Biochemist: The target is endoribonuclease YoeB: MEYRIFISKKVKKDLELIKSLPNLKKNVDNLLKLISKNPFQTPPTYEKFVGNYKGMYSRRINRQHRLVYKVEEESKAVIIVSMWNHYEF

The starting nanobody, numbered sequentially, is: QVQLVESGGGLVQAGGSLRLSCAASGRISGLLIMGWFRQAPGKERESVAAIEVLDGDTHYADSVKGRFTISRDNSKNTVYLQMNSLKPEDTAVYYCAAKFLNPSDPSSYVTYWGQGTQVTVSS

Modelled complex:
């Protein structure tokens, strides 16, 4: 049974911007498909947030980009919260 | 609020070493990555090194690979930059930066910057 993917308005904008970067877009699309099937699939690895961010997870898109998502297990939903880059502070 | 305090800068001869420290204080939950940037006179600020909090993965500018090492001490919320084999081209103000998930809106980020510490490498 697949999880429903919800993408925040900010991340939708980020996804439009990366259309000009086909390798990054392909990696994101593959990762969303993996998360939809099983947000806890290993391999590949993921990291868990703790404390006030419990229920949120981070996965590697590529060397410098990460995808942060929240799992709502009761509704079988995943919210794609943010996408970030090591070089953009 | 988070505060970043750099230390360890100074004057050193070419080929020498320095160790920079950046201590983070305040509310540190949601910390994603800490890093070092530098800005030399007449140049734009550039990334030097960064370390991810969750998995410890590190990133370096090509110009410093093999010479600089970033590390983190979780118990003190401190990031270090060990700078070896220093060159005059490494002369710059070095800034610590930290990126957090926004606690009010996790779809956005908050970035804090330190005041900077001067590193001068004489020939």
């Amino acid at each position: 049974m697949e999880y429903r993917i919800f993408i925040s308005k900010k991340v939708k904008k980020d996804l439009e911007l990366i259309k000009s970067l086909p390798n990054l877009k392909k990696n994101v699309d593959n990762l969303l498909k993996l998360i939809s099937k099983n947000p806890f699939q290993t391999p590949p690895t993921y990291e868990k947030f703790v404390g006030n961010y419990k229920g949120m997870y981070s996965r590697r898109i590529n060397r410098q980009h990460r995808l942060v998502y929240k799992v709502e297990e009761e509704s079988k939903a995943v919210i794609i919260v943010s996408m970030w880059n090591h070089y953009e502070f | 609020q988070v505060q970043l305090v750099e230390s360890g800068g100074g004057l050193v001869q070419a080929g020498g070493s320095l160790r920079l420290s950046c201590a983070a204080s305040g509310r540190i939950s949601g910390l994603l990555i800490m890093g070092w940037f530098r800005q030399a006179p007449g140049k734009e600020r550039e990334s030097v090194a960064a370390i991810e909090v969750l998995d410890g993965d590190t990133h370096y500018a090509d110009s410093v690979k093999g010479r600089f090492t970033i590390s983190r001490d979780n118990s003190k919320n401190t990031v270090y930059l060990q700078m070896n084999s220093l060159k005059p081209e490494d002369t710059a103000v070095y800034y610590c930066a930290a990126k957090f998930l926004n606690p009010s809106d996790p779809s956005s980020y908050v970035t804090y910057w330190g005041q900077g510490t001067q590193v001068t490498v004489s020939s």

Structural biologist: Every structure and binding outcome here is a computed prediction, not a measurement.

Biochemist: What does G35E/Y109N do to the binder?

Structural biologist: Predicted affinity decreases. In CDR3, Y109 hydrogen-bonds to the target's S82 and the backbone of M83 and W84, while G35 in CDR1 grazes target F89. The mutant has no reliable pose, so its contacts are unknown.

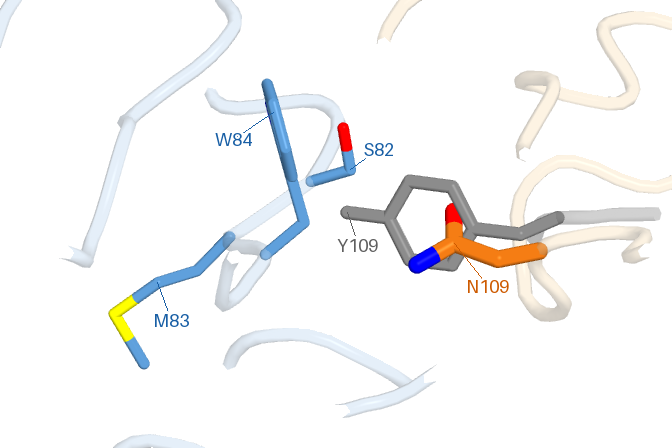
Y109N, overlaid on the earlier pose near target S82, M83 and W84, with the old side chain gray, the new one orange and target residues blue. Here and below, any dashes link polar atoms that lie close in one sampled model; the discussion ignores those that don't recur across predictions.

Biochemist: And S29D on the starting design?

Structural biologist: Predicted affinity is higher. S29 in CDR1 rests against target Y53. Aspartate keeps that contact and adds hydrogen bonds to target N52, including its backbone, which probably explains the gain. Binder D57 and T58 also pick up contacts with target R63. This becomes the running best.

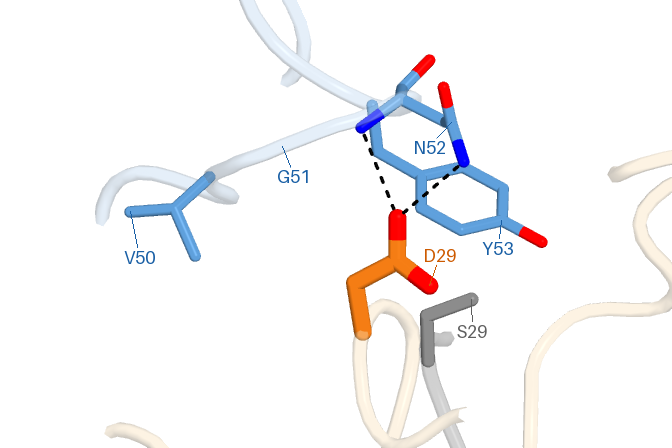
S29D beside target N52 and Y53.

Biochemist: What about adding I33M/D57F?

Structural biologist: That is predicted to destabilize the complex greatly. I33 lies against target Y87 and F89, while D57 in CDR2 forms salt bridges with target R60, R63 and R66. Phenylalanine cannot make those bridges, but without a dependable model I can't blame either mutation.

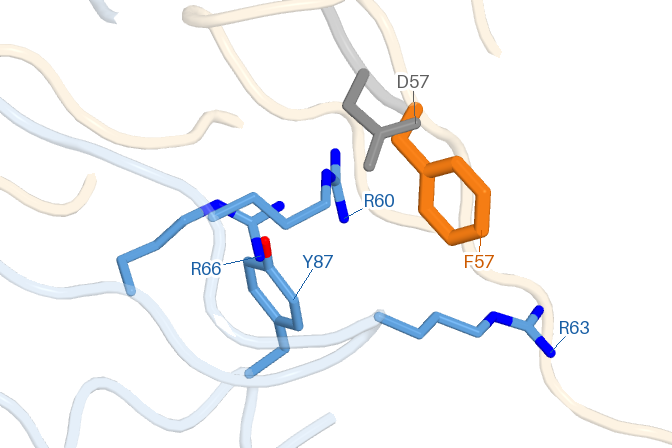
D57F among target R60, R63, R66 and Y87.

Biochemist: How does D57I/V110Y fare?

Structural biologist: Predicted affinity is lower. Isoleucine also removes the charge facing the target's arginines, and V110 has no steady target contact to lose. Where the new side chains sit is uncertain, so the cause stays open.

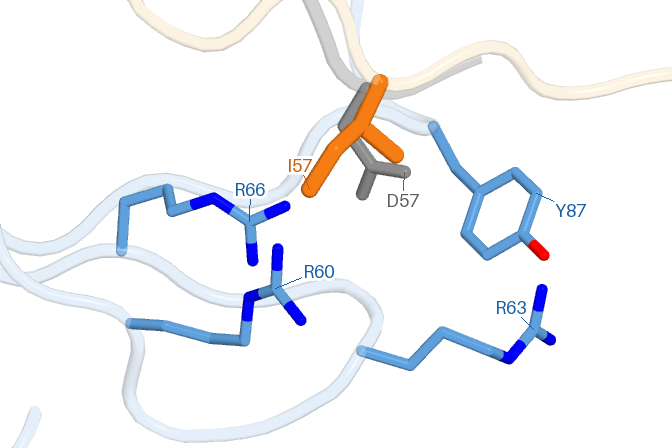
D57I with target R60, R63, R66 and Y87.

Biochemist: And D57F/N102R?

Structural biologist: Predicted affinity decreases. N102 in CDR3 only brushes target Y53. Together, the mutations make the binder more positive, which might suit this arginine-bearing site poorly, but there is no trustworthy pose to check.

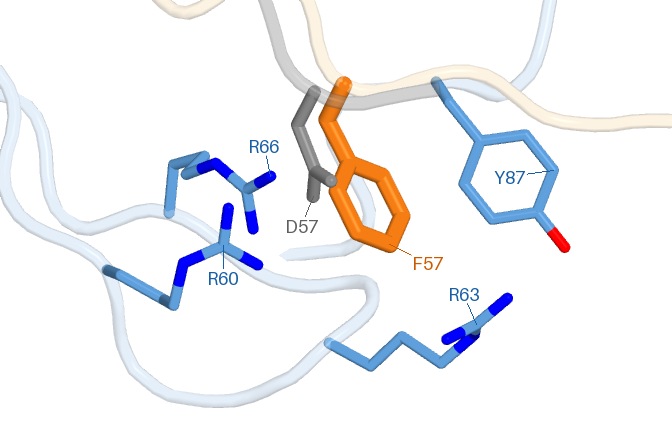
D57F near target R60, R63, R66 and Y87.

Biochemist: What happens with G30F/G35W/A98I/S107I?

Structural biologist: Predicted affinity is far lower. Beforehand, G30 skims target Y53, G35 and A98 skim target F89, and S107 meets target K10. Every replacement is bulkier, so crowding is plausible, though the design cannot be placed with confidence.

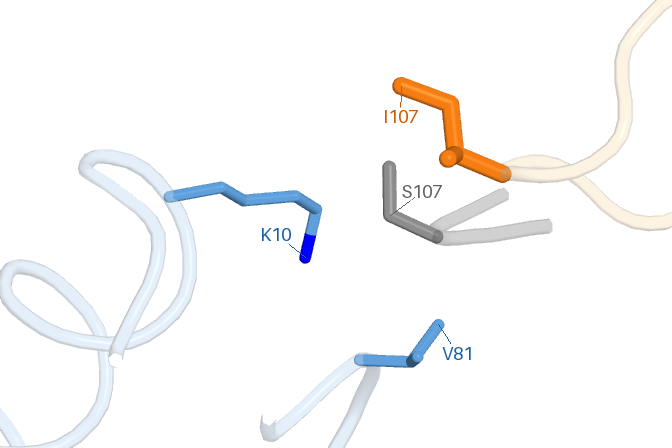
S107I, overlaid on the earlier pose near target K10 and V81.

Biochemist: What about R27Q/L54F?

Structural biologist: It is predicted to destabilize the complex. Q27 grazes target N52 as arginine does, and F54 keeps leucine's contacts with target E47 and F49. However, binder D29 loses its hydrogen bonds to N52, so the cost may be indirect.

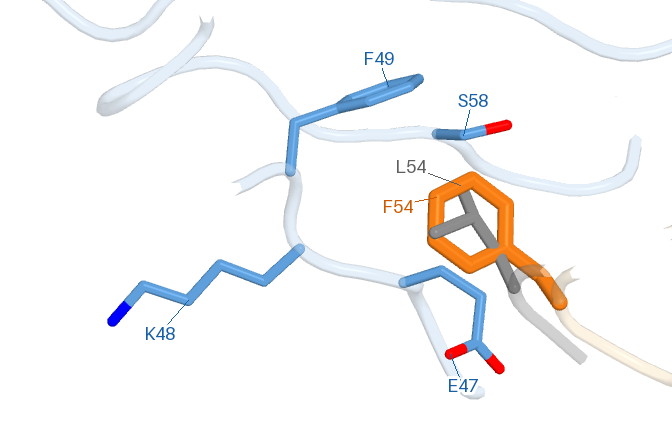
L54F beside target E47, K48 and F49.

Biochemist: And I33M/A50F/D55S/F100G?

Structural biologist: Predicted affinity increases, and all four join S29D in the running best. M33 keeps isoleucine's contact with target F89 and trades Y87 for W84 and H86. F50 meets target H86, whereas alanine meets F89. S55 gives up salt bridges to target R60 and R66, and position 100 has no steady contact either way. Better packing around the target's rings may outweigh the lost bridges, though no mutation is isolated.

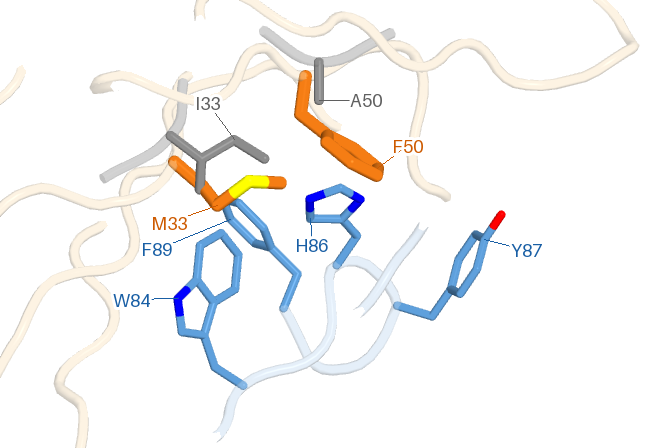
I33M/A50F with target W84, H86, Y87 and F89.

Biochemist: What does R27H/E52V do from there?

Structural biologist: Predicted affinity decreases sharply. R27 is peripheral, but E52 in CDR2 forms a salt bridge with target R66 and a hydrogen bond with H86. Valine can make neither, a likely cost, although the mutant's pose is unresolved.

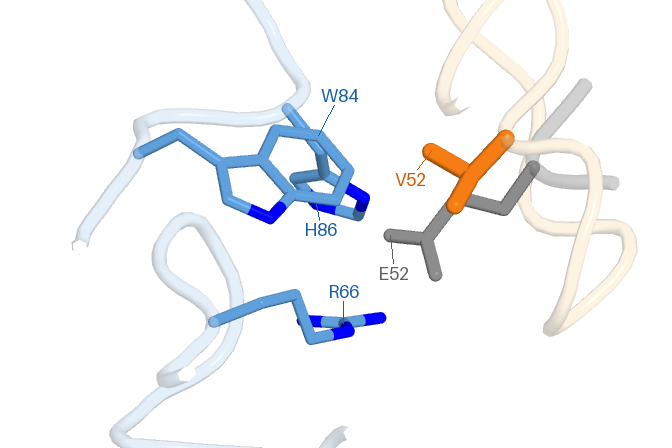
E52V near target R66, W84 and H86.

Biochemist: And G30V/L32F?

Structural biologist: The pair is predicted to destabilize the complex strongly. L32 nestles against target F49 and W84, and G30 lightly touches target F49 and Y53. Larger side chains may not fit here, but no reliable model shows this.

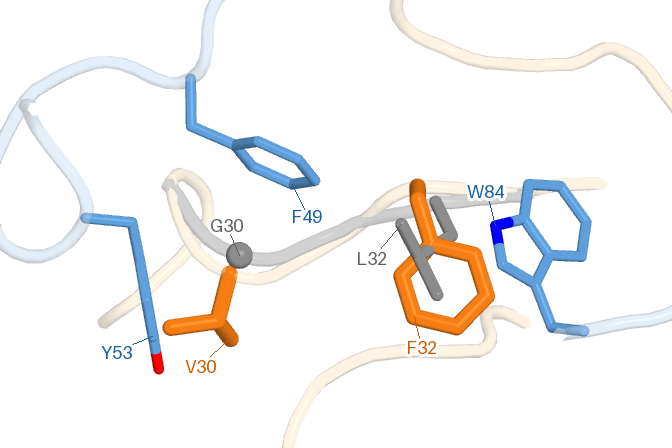
G30V/L32F, overlaid on the earlier pose near target F49, Y53 and W84.

Biochemist: How about Y109V/T111V?

Structural biologist: This is predicted to stabilize the complex, and both carry forward. V109 loses tyrosine's hydrogen bonds to target S82 and M83 and only grazes W84, while V111 keeps threonine's contact with target F89. Elsewhere, binder K99 gains contact with target W84, and binder P106 with target Y53. Perhaps CDR3 settles better, or valine suits the nonpolar F89 ring.

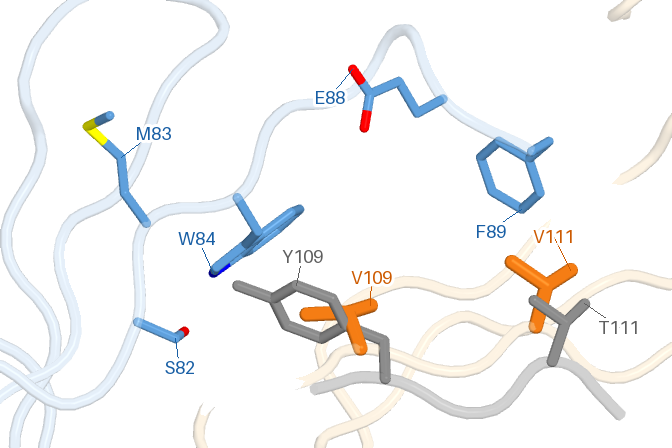
Y109V/T111V with target S82, M83, W84 and F89.

Biochemist: What about E52S/A98L?

Structural biologist: Predicted affinity is much lower, with no dependable pose. A98 only skims target F89, whereas E52 bonds with target R66 and H86. Both designs replacing E52 fare badly, suggesting its carboxylate matters, though each carries another mutation.

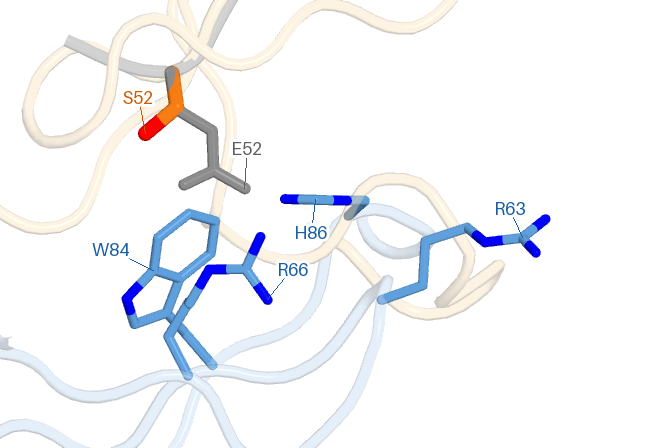
E52S, overlaid on the earlier pose near target R66, W84 and H86.

Biochemist: And D57F alone?

Structural biologist: Predicted affinity is essentially unchanged, so the running best stays. Salt bridges to target R60 and R66 give way to packing against R63 and H86, apparently an even trade. In this background, the charge at 57 looks dispensable.

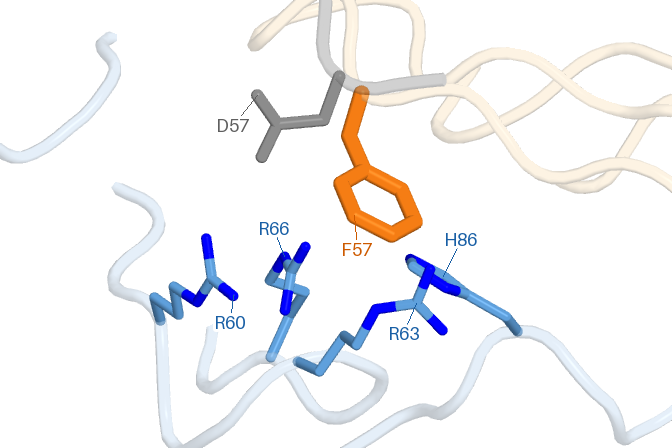
D57F among target R60, R63, R66 and H86.

Biochemist: What does F50T/D57T/S107K do?

Structural biologist: Predicted affinity decreases greatly. Neither threonine holds a steady contact, so F50's packing against target F89 and D57's salt bridges vanish without replacement. K107 brushes target S8 as well as serine's neighbours K10, V81 and S82, and charge repulsion from K10 may add to the cost.

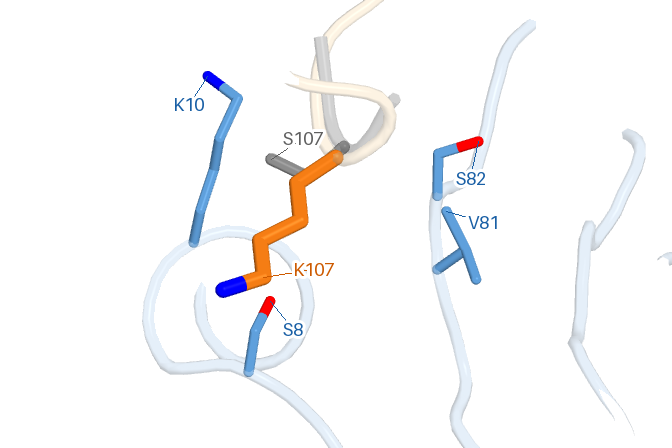
S107K near target S8, K10, V81 and S82.

Biochemist: And L54Q/S107N?

Structural biologist: Predicted affinity is far lower. Q54 retains contact with target E47 and F49 and adds a hydrogen bond to the K48 backbone. N107 rests on target S8, replacing serine's glancing contacts. Binder P106 loses target Y53, but other contacts appear, so the contacts don't explain such a large drop.

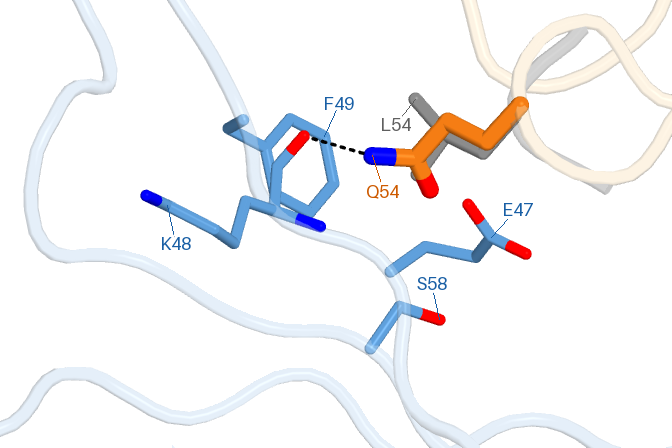
L54Q beside target E47, K48 and F49.

Biochemist: How does G35V/D57F/S108E fare?

Structural biologist: Predicted affinity is higher, making this the running best. G35 and S108 have no steady contacts, whereas V35 reaches target F89 and E108 lies against the oppositely charged target K10. F57 again swaps salt bridges for packing against target R63 and H86. Since D57F alone is neutral, the gain probably involves one or both of its partners.

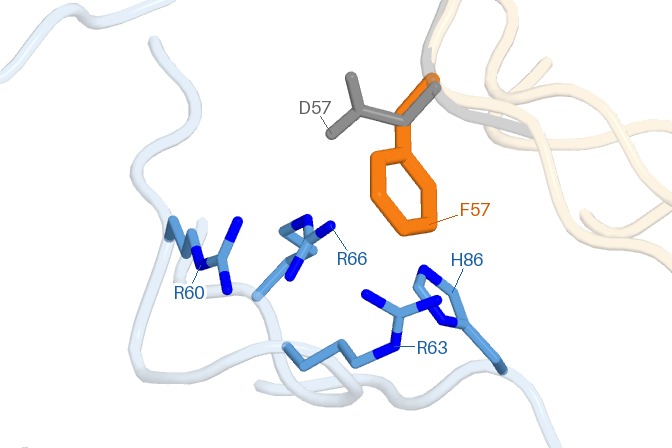
D57F with target R60, R63, R66 and H86.

Biochemist: Which design is best overall?

Structural biologist: That one, S29D/I33M/G35V/A50F/D55S/D57F/F100G/S108E/Y109V/T111V. Its predicted affinity is far higher than the starting design's, and its interface is confidently modelled. Its sequence is: QVQLVESGGGLVQAGGSLRLSCAASGRIDGLLMMVWFRQAPGKERESVAFIEVLSGFTHYADSVKGRFTISRDNSKNTVYLQMNSLKPEDTAVYYCAAKGLNPSDPSEVVVYWGQGTQVTVSS

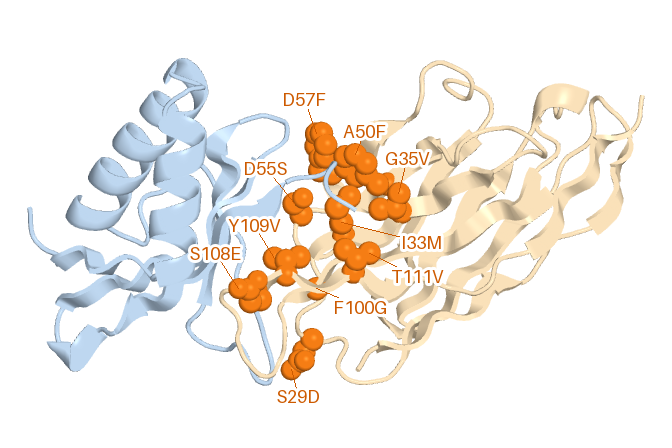
The final complex, with the target pale blue, the binder pale orange and side chains that differ from the start as orange spheres.

Biochemist: So what does this target want from a binder?

Structural biologist: The predictions favor nonpolar cover for its aromatic residues. Binder M33, V35, F37, V111 and W113 surround target F89. Binder L32, M33 and V109 meet target W84, and binder F50 and F57 meet target H86. Leucines at 32, 54 and 101 cover target F49.

They also favor a few well-placed polar groups: D29 hydrogen-bonding to target N52, E52 pairing with target R66 and H86, and K99 bonding to the target backbone at N85 and E88. An acid at 108 may suit target K10. Position 57 can take aspartate or, in the later backgrounds, phenylalanine. Of the gains, only S29D is isolated.

The predictions disfavor designs that replace E52 or L54, leave 50 and 57 without contacts, enlarge 30, 32 or 98, or put glutamate or tryptophan at 35. Every design replacing S107 also fares poorly. These warnings all come from combined mutations, so each is tentative for any single position.